# Designing a minibinder against DNA polymerase III subunit delta

The target is bacterial DNA polymerase III subunit delta: MTKAPLVNLLETFESGYSIPPVVLSNEDVTIVINTLKKTHFIDLYAMRKEYIDGVFFFENETGTIKIEQTRAIIEQSSKKSSSGYDIFIIEGIDTLTLAAANSLLKLFEEVPSNILILLTSNSSRDSMIETLASRVVFISSNTYHIILDASIREKIDAYFDFGDTALLLSFLAKEKLEKTEYLTILIALKDRILSGDITKLTTIEKIESGIITLSSTNANPRWVVDEVVLGM

Our starting minibinder: SEEERLLQALNSFVEAFDVALEEMREAGGRDPEQDAAFRRRMNAYFRYFERLIDRVERGGFPELLELARSRYREAREEYERALAAAR

Folding the sequences together gives this model.
């Protein structure tokens, strides 16, 4: 069984290795911080309003990160951590000025092993300044599969082990799931393909389309997932 | 065994198909966009069914193949009746 990329990243960080900056969704950032700091915040907005030792948010009121904020990031990176490690959350990385982005290049190339840098973006990776984008790792929001129920994970594993989605289809037909659970299933499917058989590009695109549809519309969640699974 | 796995897949698929068809029967005919979505979804079910039958055929399981083909014909007939009832 292939580890989820996000789980593998976190285990690597907890083992004391340096981690390049990681672009994550707001949901995944919340999960990472809750896991590492043993907190239970619902979302990033709730988390930002509280002081958490070793967690630093970098954003100005306009949602644009300017050189003043990047100087603060660099300065904080040189300080001793009271909790042994620090987590930097840089929100709106897609809004950096060119000068601000250039000032971060050295830090992003050699991130201290006691610092985890998490980046969020309001837009696609195409909008990120290219020199900065070449120094970061993009992990999709679907990589944190430890929140999957074991029986759901078993059905997904059966597809990858035996090429048969019928058990997953039957499970989906019998069970009433919440929209977030349907979304998690699609994310888990995408993650397993991305961790293994890259030749399934059309399938990946269908899964991504399903994720967008669930996230941005009121479409029936089971029908969206069914259509994806049936095409696999 | 491969034959037992394919039989289980066939039975599981038919269960999912029956649920999908019943959803179409209960909600169909009320909204042209929803009706188109139902037809698209049922077409996806039939494409999957055809691939499952192909797997049974390639596996060389003649009794299971006849069962799968019989289930396919029944599913087509049920779907056609549901379409006619929605008119």
């Amino acid at each position: 069984m292939t580890k989820a990329p996000l789980v593998n990243l976190l285990e690597t960080f907890e083992s004391g290795y340096s981690i390049p900056p990681v672009v994550l969704s707001n949901e995944d950032v919340t999960i990472v911080i809750n896991t590492l700091k043993k907190t239970h915040f619902i979302d990033l907005y709730a988390m930002r309003k509280e002081y958490i030792d070793g967690v630093f948010f970098f954003e100005n009121e306009t949602g644009t990160i300017k050189i003043e904020q990047t100087r603060a990031i660099i300065e904080q990176s040189s300080k001793k951590s009271s909790s042994g490690y620090d987590i930097f959350i840089i929100e709106g990385i897609d809004t950096l000025t060119l000068a601000a982005a250039n000032s971060l290049l050295k830090l992003f190339e050699e991130v201290p092993s006691n610092i985890l840098i998490l980046l969020t973006s309001n837009s696609s990776r195409d909008s990120m300044i290219e020199t900065l984008a070449s120094r970061v790792v993009f992990i999709s929001s679907n990589t944190y599969h430890i929140i999957l129920d074991a029986s759901i994970r078993e059905k997904i594993d059966a597809y990858f082990d035996f090429g048969d989605t019928a058990l997953l289809l039957s499970f989906l037909a019998k069970e009433k799931l919440e929209k977030t659970e349907y979304l998690t299933i699609l994310i888990a499917l995408k993650d397993r393909i991305l961790s293994g058989d890259i030749t399934k590009l059309t399938t990946i695109e269908k899964i991504e389309s399903g994720i967008i549809t669930l996230s941005s519309t009121n479409a029936n969640p089971r029908w969206v997932v069914d259509e994806v699974v049936l095409g696999m | 065994s491969e034959e037992e796995r394919l039989l289980q897949a066939l039975n599981s698929f038919v269960e999912a198909f029956d649920v999908a068809l019943e959803e179409m029967r209960e909600a169909g005919g009320r909204d042209p966009e929803q009706d188109a979505a139902f037809r698209r979804r049922m077409n996806a079910y039939f494409r999957y069914f055809e691939r499952l039958i192909d797997r049974v055929e390639r596996g060389g399981f003649p009794e299971l193949l006849e069962l799968a083909r019989s289930r396919y014909r029944e599913a087509r007939e049920e779907y056609e009746r549901a379409l006619a009832a929605a008119r």

Every structure and effect we discuss comes from computation, not experiment.

## Contacts along both binder helices

We begin with Q8V+V19Q+R51Q, which is predicted to impair binding severely. The binder's Gln19 meets target Ala173 as valine did, but Val8 only grazes target Leu167, and Gln51 drops arginine's hydrogen bond to the target's Leu230 backbone. Any of these could matter.

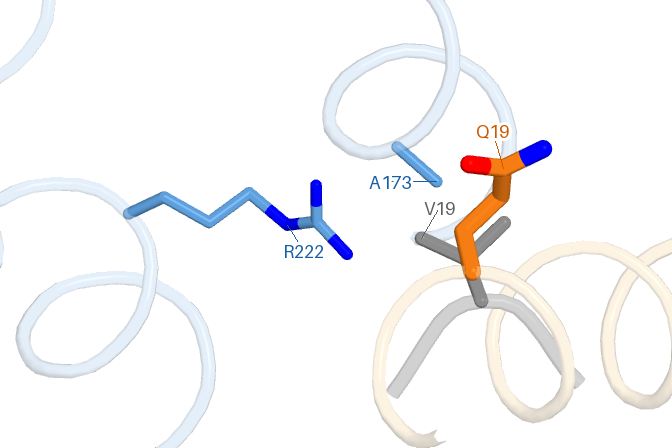
V19Q near target Ala173 and Arg222, with the old side chain gray, the new one orange and target residues blue. These views use one predicted model apiece and draw its polar contacts as dashes; the text follows the consensus of the predictions, so the two can differ.

A9R+F38M is computed to be unfavorable, so the starting design remains our incumbent. The binder's Arg9 reaches target Phe162 and Asp164, and Met38 keeps phenylalanine's contact with target Trp223. However, neighboring helix 1 residues leave target Phe162 and Leu167, perhaps displaced by the long arginine.

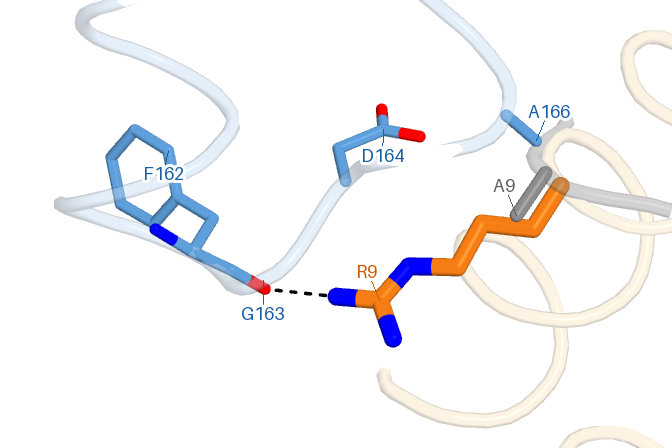
A9R with target Phe162, Gly163, Asp164 and Ala166.

## Helix 2 beside target Trp223

With F38V+R41E, the modelled interaction gets weaker. Both new side chains still touch target Trp223. But the binder's Arg41 formed a salt bridge with target Asp226, and glutamate probably turns that attraction into repulsion.

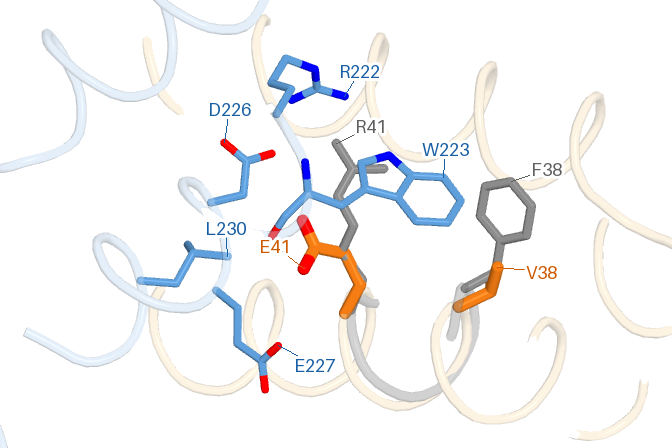
R41E and F38V with target Arg222, Trp223, Asp226, Glu227 and Leu230.

F38Q+R41V is predicted to improve binding and becomes the incumbent. The binder's Gln38 stays against target Trp223, while Val41 nestles among target Trp223, Asp226 and Glu227. Arg41 sat near the target's positive Arg222, so a neutral residue plausibly suits this patch of mixed charge. The binder's Glu33, Gln34 and Arg40 also gain contacts.

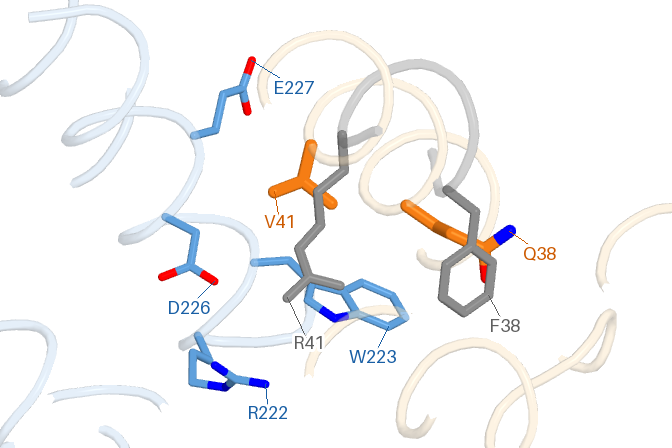
R41V and F38Q with target Arg222, Trp223, Asp226 and Glu227.

## Helix 1 and the target loop around Ala219

S12H+Q34R leaves predicted binding essentially unchanged, and we keep the incumbent. The binder's His12 extends serine's reach from target Ala166 to Leu167 and Ser170. Arg34, though, gives up glutamine's hydrogen bonds to the target backbone at Asn218 and Asn220. The effects may cancel, or both be small.

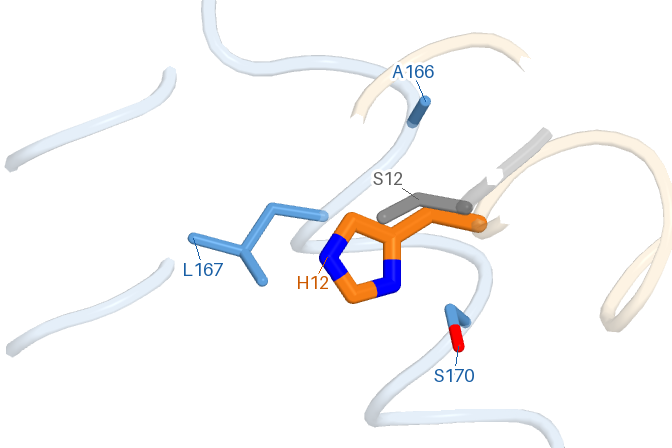
S12H with target Ala166, Leu167 and Ser170.

A16Q+E33I is predicted to stabilize the complex, and we carry it forward. The binder's Ile33 rests on target Ala219, where glutamate touched Thr217, and may make a better nonpolar partner for this loop. Gln16 adds contact with target Ser170, although the binder's Glu15 loses its bonds to target Ser170 and Lys174.

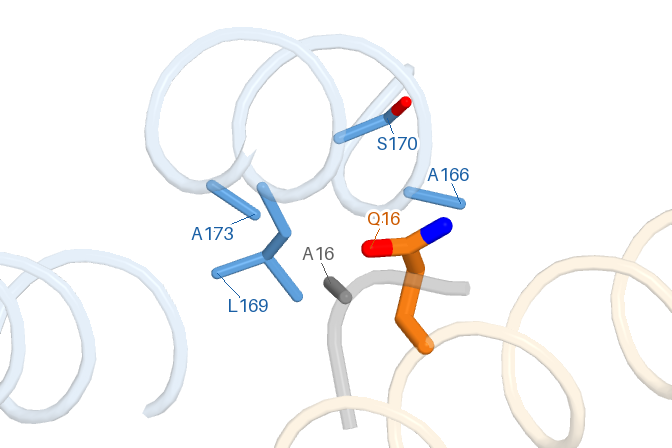
A16Q with target Ala166, Leu169, Ser170 and Ala173.

Under A9D+Q16A+A20S, the modelled interaction gets stronger, giving a new incumbent. The binder's Asp9 and Ser20 replace alanines that had no lasting contact: the first leans on target Ala166, the second hydrogen-bonds to target Arg222. With alanine back at binder position 16, Glu15 recovers its bonds, suggesting that glutamine crowded it. We cannot divide the credit among the mutations.

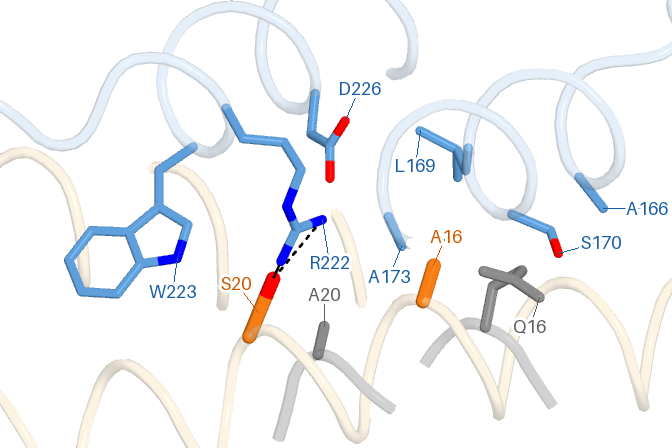
Q16A and A20S with target Ala166, Leu169, Ser170, Ala173, Arg222, Trp223 and Asp226.

S12Q+I33A+Q34R is computed to be neutral, so the incumbent stays. The binder's Gln12 adds a hydrogen bond to the target's Leu167 backbone. Meanwhile Ala33 loses target Ala219, and Arg34 trades the loop hydrogen bonds for contact with target Trp223. Again, a larger residue 12 paired with Arg34 brings no net gain.

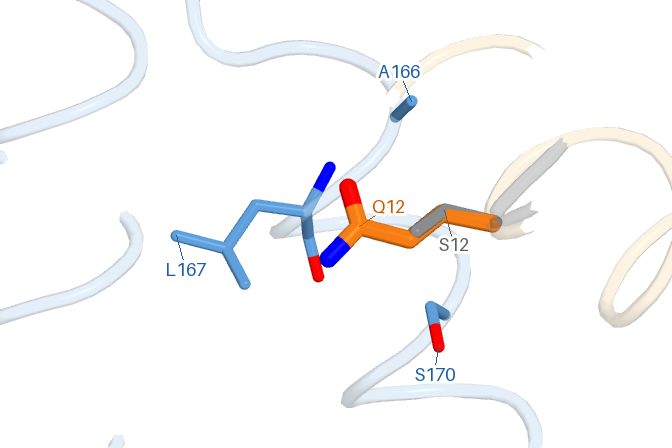
S12Q with target Ala166, Leu167 and Ser170.

## Around target Arg222 and Leu169

E23H+A37Y is predicted to destabilize the complex considerably. The binder's Glu23 formed a salt bridge with target Arg222 and hydrogen bonds with Asn220 and Trp223; histidine keeps only a hydrogen bond to Arg222. The binder's Tyr37 reaches target Ala219, Trp223, Val224 and Glu227, but its bulk may be what lifts the binder's Ile33 off the loop.

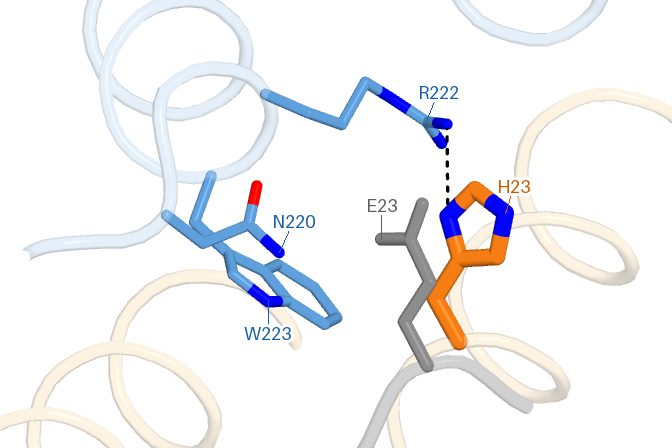
E23H with target Asn220, Arg222 and Trp223.

The mutant A16L+M24P is computed to be unfavorable. Like glutamine earlier, the binder's Leu16 touches target Ser170, and Glu15 loses its hydrogen bond there. Pro24 abandons methionine's contact with target Trp223 and, lacking a backbone NH, may distort helix 1.

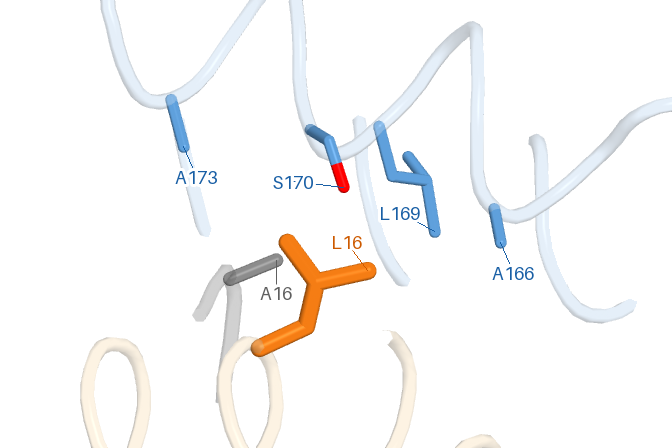
A16L with target Ala166, Leu169, Ser170 and Ala173.

For E23W+I33L+A44I, the modelled interaction gets much weaker. Tryptophan at binder position 23 lies against target Asn220 and Trp223 but loses glutamate's salt bridge and hydrogen bonds, a likely cost. The binder's Leu33 slips off the loop, while Ile44 keeps alanine's partners, target Glu227 and Leu230.

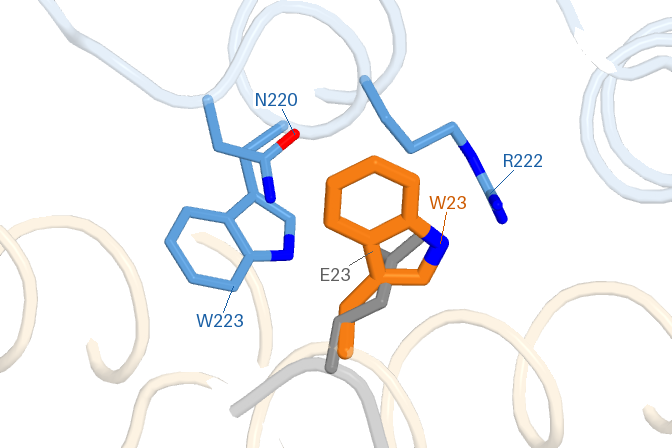
E23W with target Asn220, Arg222 and Trp223.

## Helix 2 along target Asp226 to Leu230

R40W+A44E is predicted to impair binding. The binder's Trp40 hydrogen-bonds to target Glu227 but cannot replace arginine's salt bridge. Glu44 keeps only target Leu230 of alanine's partners. Removing a positive charge and adding a negative one probably suits this acidic stretch poorly.

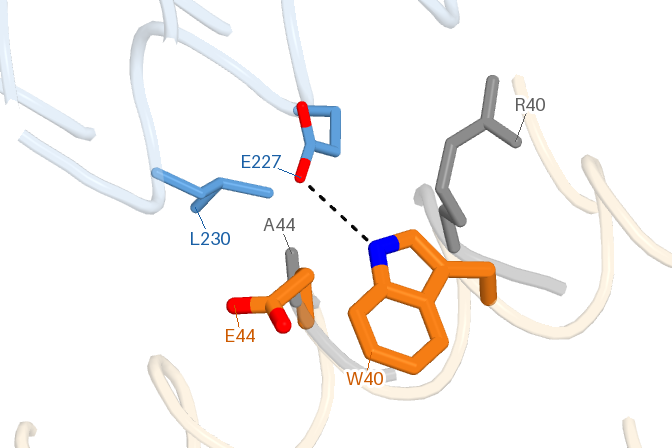
A44E and R40W with target Glu227 and Leu230.

E15K+R40M+V41R is computed to be strongly unfavorable. The binder's Lys15 and Met40 forfeit the salt bridges to target Lys174 and Glu227, respectively. Arg41 regains its bridge to target Asp226, but again sits near target Arg222. Poorer charge matching is a reasonable explanation.

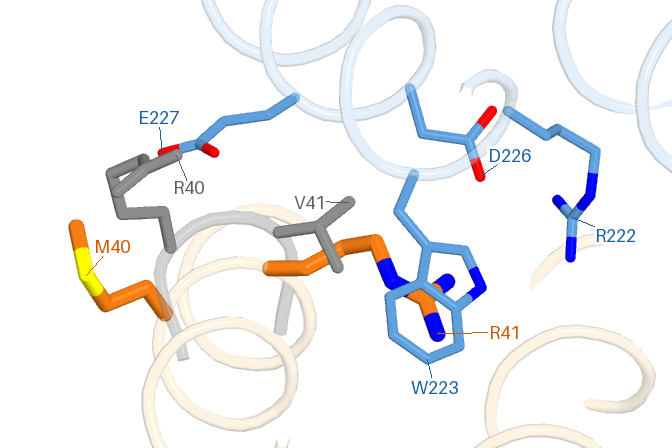
V41R and R40M with target Arg222, Trp223, Asp226 and Glu227.

V41Y+Y48N is predicted to destabilize the complex sharply. The binder's Tyr41 reaches target Leu230 instead of Glu227, and its ring may push aside the binder's Tyr45, which loses target Asp226. Asn48 hydrogen-bonds to the target's Leu230 backbone but gives up tyrosine's contact with Thr165.

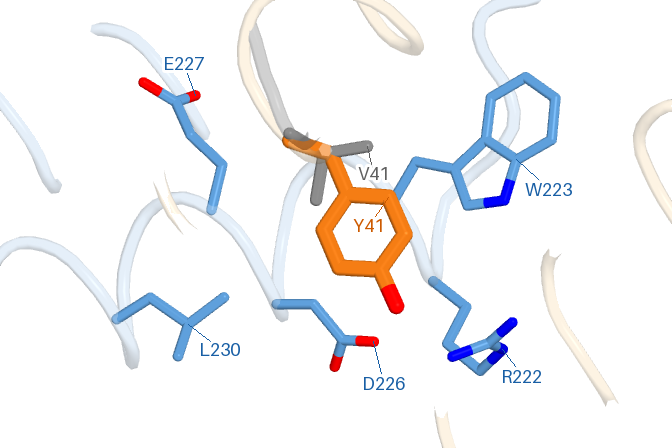
V41Y with target Arg222, Trp223, Asp226, Glu227 and Leu230.

With Q34R+Q38N+Y45W, the modelled interaction weakens greatly. The binder's Arg34 merely brushes the loop, and Asn38 still touches target Trp223. Trp45 reaches target Leu169 but loses tyrosine's hydrogen bond to target Asp226. Since Arg34 appeared in neutral mutants, Trp45 is a plausible culprit, though it is not tested alone.

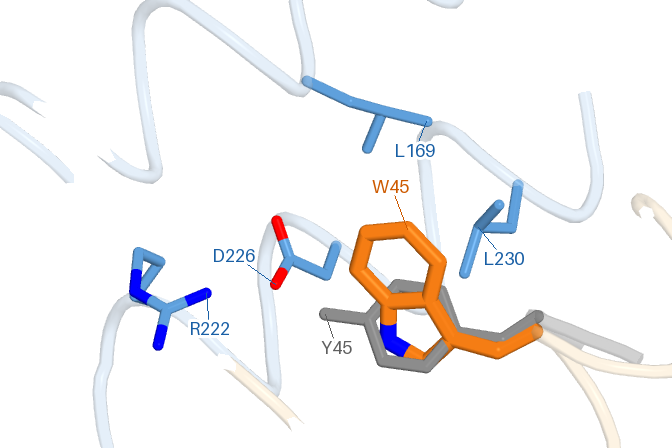
Y45W with target Leu169, Arg222, Asp226 and Leu230.

Q38A+F46L makes little difference to predicted binding, and the incumbent stands. The binder's Ala38 still touches target Trp223, so a long side chain seems unnecessary there. Neither phenylalanine nor leucine at binder position 46 holds a contact with the target.

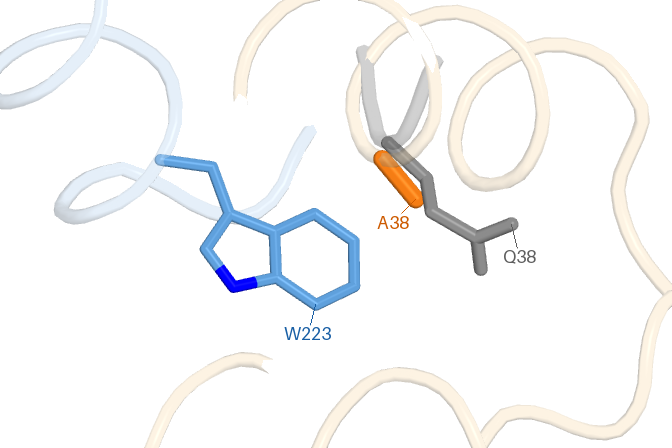
Q38A with target Trp223.

## What the target wants

The best design carries A9D+A20S+E33I+F38Q+R41V and is predicted to bind far more strongly than the start: SEEERLLQDLNSFVEAFDVSLEEMREAGGRDPIQDAAQRRVMNAYFRYFERLIDRVERGGFPELLELARSRYREAREEYERALAAAR

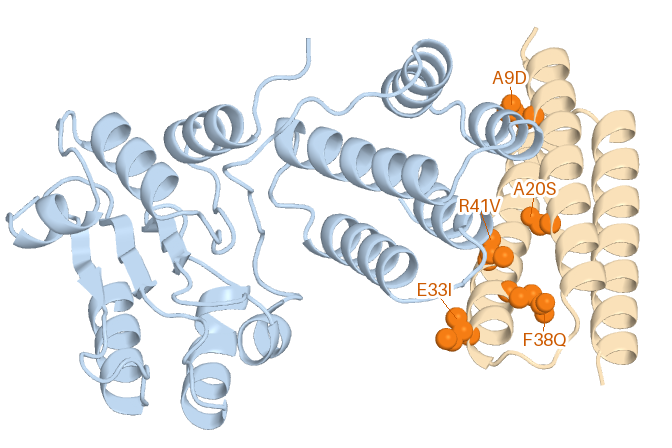
The final complex, with the target pale blue, the binder pale orange and side chains that differ from the start as orange spheres.

Because the mutations came in groups, our lessons are inferences. On binder helix 1, the predictions favor Glu23 facing target Arg222, Asn220 and Trp223, with Ser20 nearby, and Glu15 facing target Ser170 and Lys174. Ala16 leaves room for Glu15, Asp9 sits by target Ala166, and Val19 and Met24 supply nonpolar contact with target Ala173 and Trp223.

On binder helix 2, they favor Arg40 opposite target Glu227, a compact, neutral Val41 against target Trp223 and Asp226, and a small Ala44. Tyr45 offers a hydroxyl to target Asp226 and shares target Leu230 with Tyr48. Ile33 and Gln34 cover the target loop, though both appear replaceable, and binder positions 12 and 38 also allow some variety.

The predictions argue against breaking the salt bridges at binder positions 15, 23 and 40, putting a charge or a large ring at 41, placing an acid at 44, introducing proline into helix 1, or swapping out the tyrosines at 45 and 48.